User: I have a nanobody and its target, a bacterial plasmid stabilization protein.

Target: MAWQLAVDPSAQKQLRRFPQKDIERIRLGLQSLANNPFIGDMQKMKGEESIWRRRVGSYRIKYELYISERTVYVYEIKRRGSNTY

Starting design: QVQLQESGGGLVQAGGSLRLSCAASEHTYGIEYMGWFRQAPGKEREFVAAIRWSDGSTYYADSVKGRFTISRDNAKRTQYLQMSSLKPEDTAVYYCAASEQIVVPRRPELWAYWGQGTQVTVSS

Structure prediction before any mutation:
Amino acid sequence: MAWQLAVDPSAQKQLRRFPQKDIERIRLGLQSLANNPFIGDMQKMKGEESIWRRRVGSYRIKYELYISERTVYVYEIKRRGSNTY
Amino acid sequence: QVQLQESGGGLVQAGGSLRLSCAASEHTYGIEYMGWFRQAPGKEREFVAAIRWSDGSTYYADSVKGRFTISRDNAKRTQYLQMSSLKPEDTAVYYCAASEQIVVPRRPELWAYWGQGTQVTVSS
Repeated sequence: MAWQLAVDPSAQKQLRRFPQKDIERIRLGLQSLANNPFIGDMQKMKGEESIWRRRVGSYRIKYELYISERTVYVYEIKRRGSNTY
Repeated sequence: QVQLQESGGGLVQAGGSLRLSCAASEHTYGIEYMGWFRQAPGKEREFVAAIRWSDGSTYYADSVKGRFTISRDNAKRTQYLQMSSLKPEDTAVYYCAASEQIVVPRRPELWAYWGQGTQVTVSS
């Protein structure tokens, strides 16, 4: 039941700037998402029918599901550090 | 920026072997996967094999598992596709490709860099 996963170019650039151990953790999380995008720590964003969010450690991944193409499109990967003291 | 150059295609009898090579230019920064696609006449370009450049993990289409082996030589920025037990159904133009995607892509549109292709013909 694997989906094809695609990461937006801007998100790929940002991903490459994270610490290497975090990049690998995120990659494993993305592989899990592609295996089954409906299992795990995910939230559907209010008011948006195909927009979803998943957490991987201190990171937040935003993605869209293109069901007919069985594609997960990741458009944003950000570190969850809104309390940046 | 990335230039890909294939070699090793040709004519071979069924049951035979070929080794394809693909050399990449010096500007391979950001490439996570290198791999091979093939296209037979009248068919869509299909995934054959990929290797993750950073750790050497390999991925294969079901139709070639056990017969094809992808490998790499990081020092030469070269990947290889060893094809064994070739069948007439393996006849196609084989394309070297590269991708910056972080999770192995299997669809052609997720591969940004392509070689010009090399013909492999397997006769019965």

How does it sit?

Expert: Structures and outcomes here are all computed, with no lab measurement behind them. Numbering runs sequentially along each chain.

CDR3 makes most of the contacts. Its I102 packs against target helix residues L15 and R27, and V103 against L5, L30 and Q31. Binder Q101, R106, R107 and L110 meet the target strand spanning Q4 to V7. In CDR2, R52 forms a salt bridge with target E24.

User: G30Y with V104T would impair recognition of the target. True?

Expert: Not true; predicted recognition improves, making this the current lead. In CDR1, G30 only grazes target R16, whereas Y30 packs against it, plausibly because a ring offers arginine a broad surface. Position 104 gains a backbone hydrogen bond to target Q4. Either substitution could be responsible.

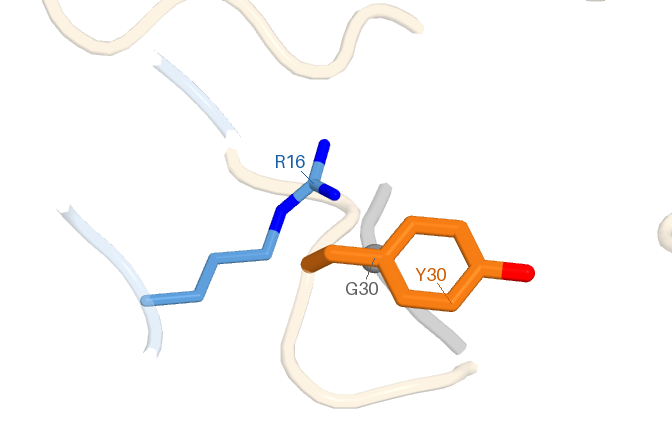
G30Y beside target R16, with the old side chain gray, the new one orange and target residues blue. Here and below, any dashes link polar atoms that lie close in one sampled model; the description keeps to bonds found in a majority of the models.

User: If the binder carried Y30W and R107L, would binding get stronger?

Expert: No, predicted binding weakens sharply, with no reliable pose. Binder R107 hydrogen-bonds to target T71 and the backbone of E69 and R70, which a leucine side chain cannot do. Tryptophan may also fit target R16 less well.

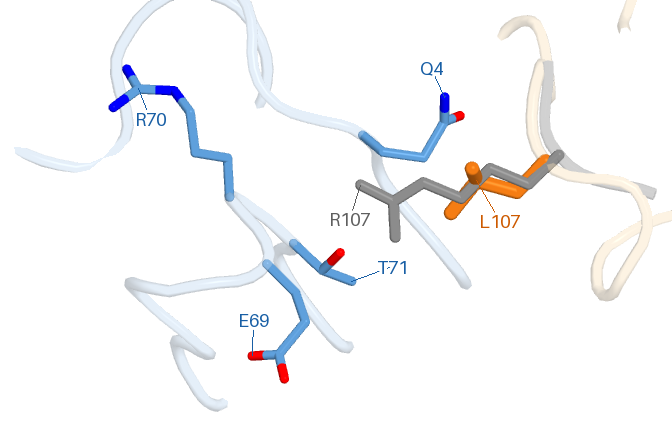
R107L with target Q4, E69, R70 and T71.

User: Suppose someone swapped in Y30N and R52L. An upgrade?

Expert: No, a large predicted downgrade, and the placement becomes uncertain. Asparagine removes the ring lying against target R16, while leucine gives up the salt bridge to target E24. This round cannot separate the two.

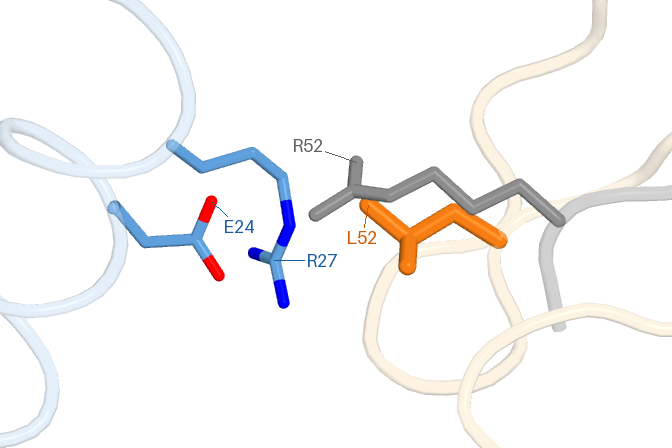
R52L with target E24 and R27.

User: Is R52S with L110Y deleterious to binding?

Expert: Yes, strongly so in the prediction, which finds no convincing pose. Serine is probably too short to replace R52's packing on target R27, and tyrosine may crowd the spot where L110 meets target Q4 and A6.

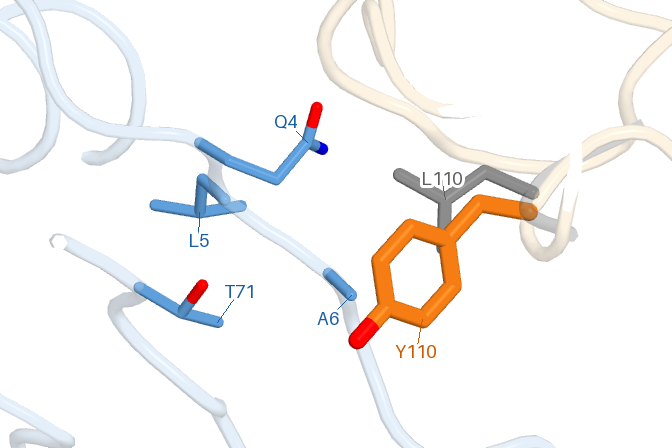
L110Y with target Q4, L5, A6 and T71.

User: I102M with L110F would impair recognition. True?

Expert: True, predicted recognition is badly impaired, leaving no trustworthy pose. I102 packs on target L15 and R27, and L110 on target Q4 and A6. Both replacements remain hydrophobic, so shape may matter.

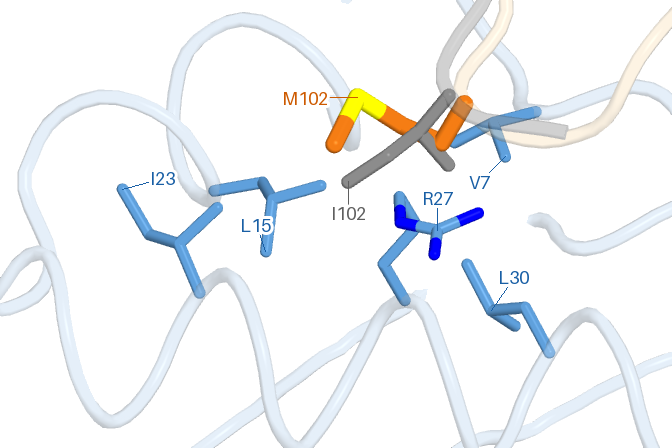
I102M with target V7, L15, I23, R27 and L30.

User: With R52L and T104V, would binding get stronger?

Expert: Yes, it is predicted to strengthen, and this becomes the current lead. L52 loses the salt bridge to target E24 but still packs on target R27, without placing a positive charge beside it. That relief may outweigh the loss. Restored V104 keeps the backbone bond to target Q4, so that bond does not need threonine, and binder I102 gains packing on target I26. In hindsight, Y30N looks the likelier problem in the earlier R52L pairing.

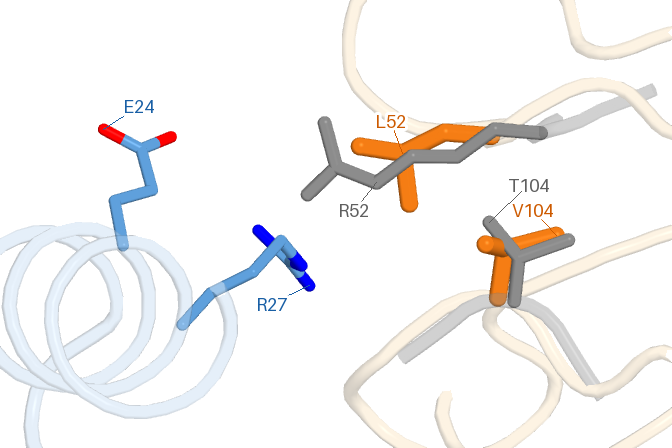
R52L and T104V, with target E24 and R27.

User: Suppose we swap in Y59W and V103F. An upgrade?

Expert: No, a steep predicted downgrade, without a dependable pose. Y59 in CDR2 only brushes target Q31, but V103 nestles against target L5, L30 and Q31, where phenylalanine may be too bulky.

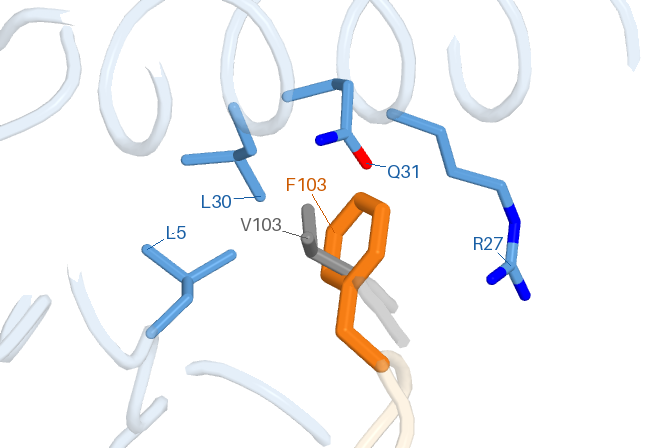
V103F with target L5, R27, L30 and Q31.

User: Is Y33F with Q101N deleterious?

Expert: Yes, predicted binding falls a long way and the pose is unresolved. Binder Q101 hydrogen-bonds to target Q12 and the V7 backbone, and the shorter asparagine may not reach. Y33 in CDR1, which loses its hydroxyl, only skims target R27 and Q31.

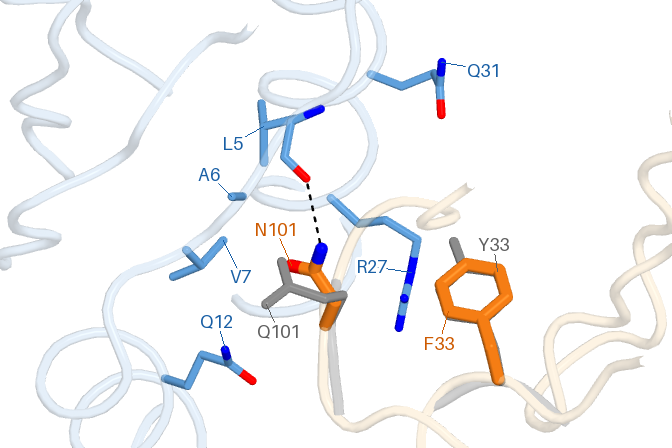
Q101N and Y33F with target L5, A6, V7, Q12, R27 and Q31.

User: Y29F with P105T would impair recognition. True?

Expert: True, and the predicted loss is large. Binder position 29 makes no steady contact either way. P105 grazes target Q4 and T105 hydrogen-bonds to it, but binder E100 loses its bond to target Q12, and I102 its packing on target I26 and L30. Proline may be holding CDR3 in shape.

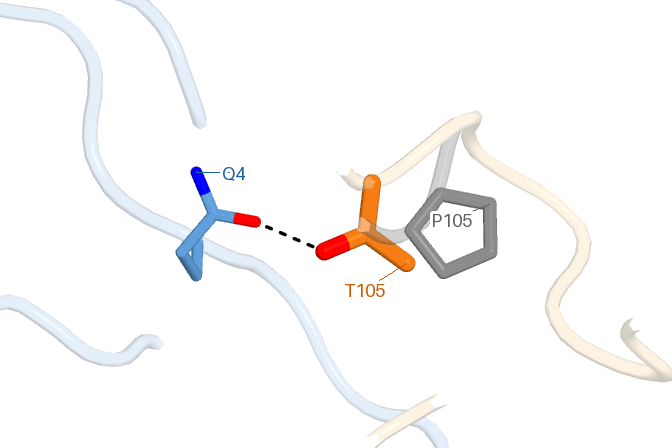
P105T beside target Q4.

User: With Y29F and Q101M, would binding get stronger?

Expert: No, it is expected to weaken greatly, and no clear pose emerges. Y29 has no steady contact to lose. Methionine roughly matches Q101 in length but lacks the amide for bonding to target V7 and Q12.

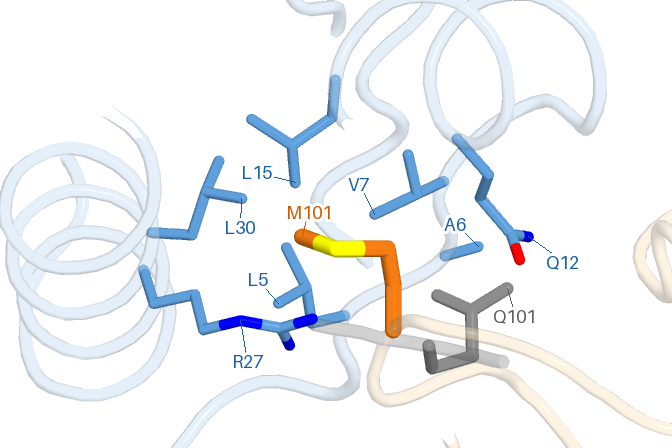
Q101M with target L5, A6, V7, Q12, L15, R27 and L30.

User: Would swapping in Y30R and I102P be an upgrade?

Expert: No, a major predicted downgrade, with no settled placement. Arginine would bring like charge to target R16. Proline restricts the backbone and probably cannot reproduce I102's packing on target L15, I26, R27 and L30.

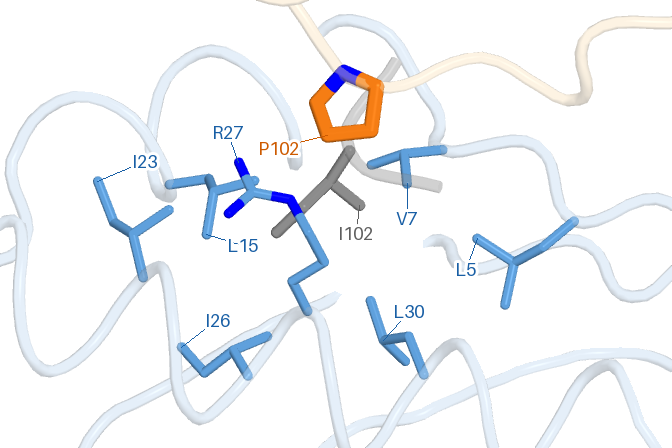
I102P laid onto the earlier design's pose, with target L15, I26, R27 and L30 among the residues drawn.

User: Is Y30R with E100Y deleterious?

Expert: Yes, heavily so by prediction, and the pose is in doubt. Binder E100 hydrogen-bonds to target Q12 and forms a salt bridge with R16. Together, the substitutions remove a negative charge near R16 and add a positive one, which probably repels it.

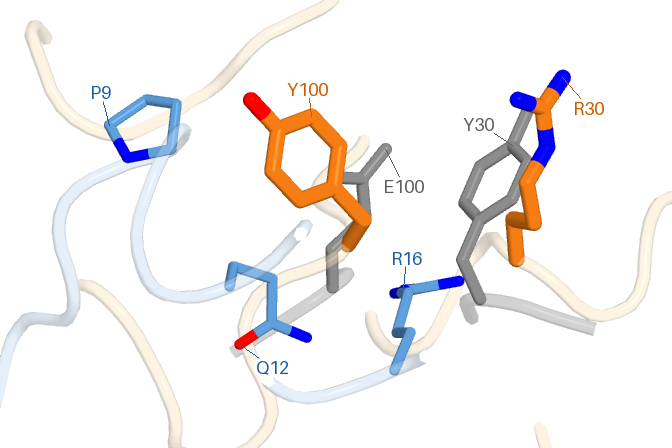
E100Y and Y30R with target P9, Q12 and R16.

User: Y29I with S54I would impair recognition. True?

Expert: Not true; predicted recognition stays about steady, and the current lead is kept. Binder position 29 still has no steady contact. In CDR2, S54 brushes target R27, whereas I54 packs on target Q20, without evident benefit.

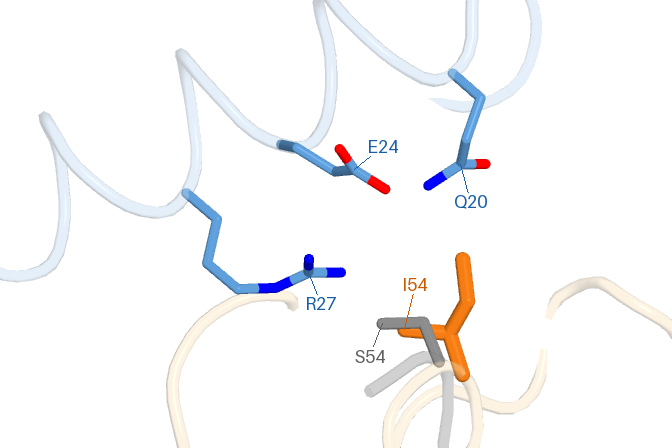
S54I with target Q20, E24 and R27.

User: If the binder carried I102Y and R107K, would binding get stronger?

Expert: No, computed binding is much weaker. Y102 keeps target L15 and the backbone bond to R27, but trades packing on I26, R27 and L30 for V7, Q12 and I23. Binder E100 and Q101 lose their bonds to target Q12, perhaps displaced by the ring. K107 still packs on target Q4 but loses the bonds to E69, R70 and T71, suggesting that charge alone is not enough.

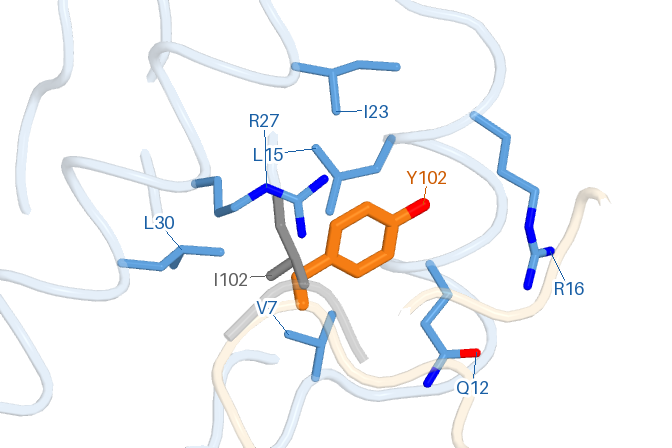
I102Y with target V7, Q12, L15, R16, I23, R27 and L30.

User: Suppose someone swapped in Y33Q and V104Q. An upgrade?

Expert: No, a large predicted downgrade, lacking a credible pose. Y33 only skims the target and V104 bonds to target Q4 through its backbone, so the contacts do not explain this well.

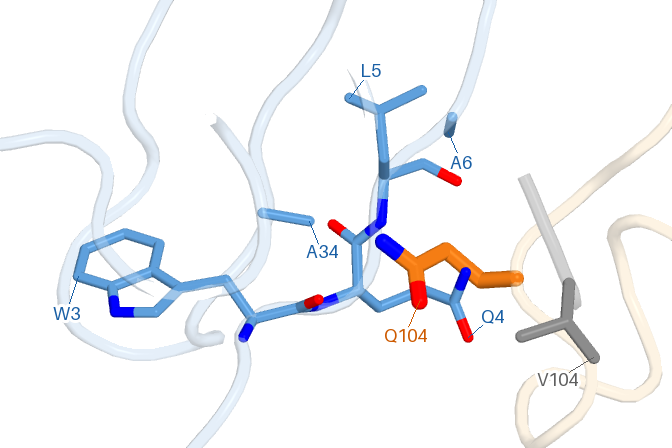
V104Q laid onto the earlier design's pose, with target W3, Q4, L5, A6 and A34.

User: Is Y29L with Y33R deleterious?

Expert: Yes, severely in the prediction, with no firm placement. Neither tyrosine makes much contact. Arginine at 33 could repel target R27, but the pairs containing F33 and Q33 also fare badly, so Y33 may instead support the binder's loops.

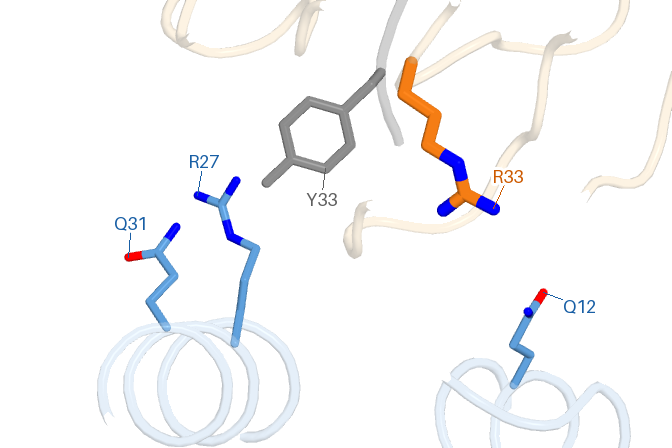
Y33R with target Q12, R27 and Q31.

User: Q101M with I102D would impair recognition. True?

Expert: True, predicted recognition drops steeply and no pose is reliable. Methionine removes the amide that bonds to target V7 and Q12, and aspartate would put a charge against hydrophobic target L15, I26 and L30.

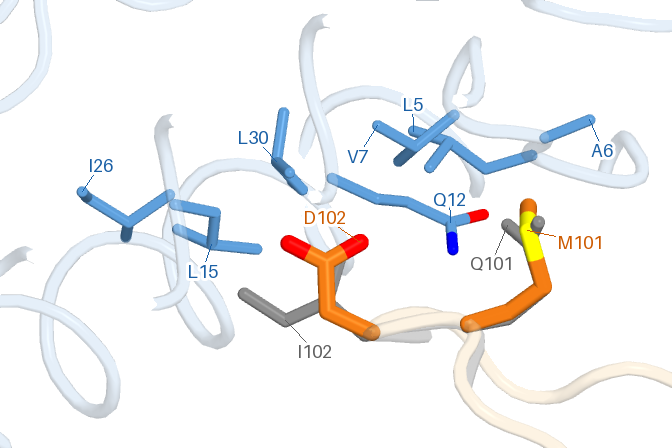
I102D and Q101M laid onto the earlier design's pose, with target V7, Q12, L15, I26 and L30 among the residues drawn.

User: Which design comes out best overall?

Expert: The one carrying G30Y and R52L, with V104 restored. It is predicted to bind far better than the start, with moderate confidence in the interface.

Final design: QVQLQESGGGLVQAGGSLRLSCAASEHTYYIEYMGWFRQAPGKEREFVAAILWSDGSTYYADSVKGRFTISRDNAKRTQYLQMSSLKPEDTAVYYCAASEQIVVPRRPELWAYWGQGTQVTVSS

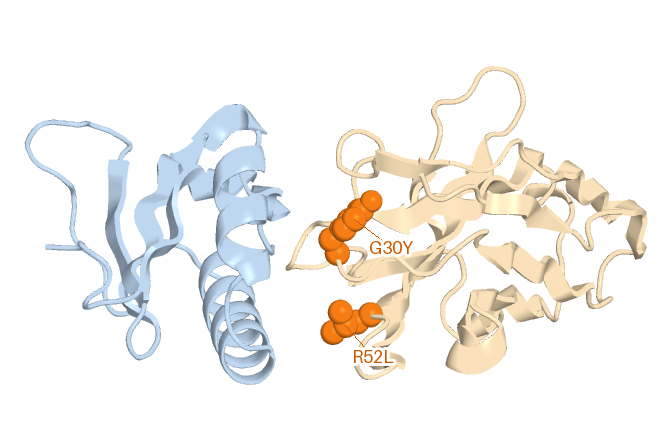
The final complex, with the target pale blue, the binder pale orange and side chains that differ from the start as orange spheres.

User: What does this target want from a binder?

Expert: The predictions favor compact, branched hydrophobic residues at the centre: I102 against target L15, I26, R27 and L30, and V103 against target L5, L30 and Q31. Around them, they favor Q101's amide for target V7 and Q12, backbone bonds from 104 and 106 to target Q4, R107's hydrogen bonds to target E69 through T71, and leucine at 110.

The target's arginines suit neutral packing partners and acids: binder Y30 and E100 at R16, and binder L52 and E32 at R27.

The predictions argue against positive charge near those arginines, aromatic bulk at 102, 103 or 110, and replacing Y33 or P105. Since the substitutions come in pairs, these preferences for individual positions remain inferences.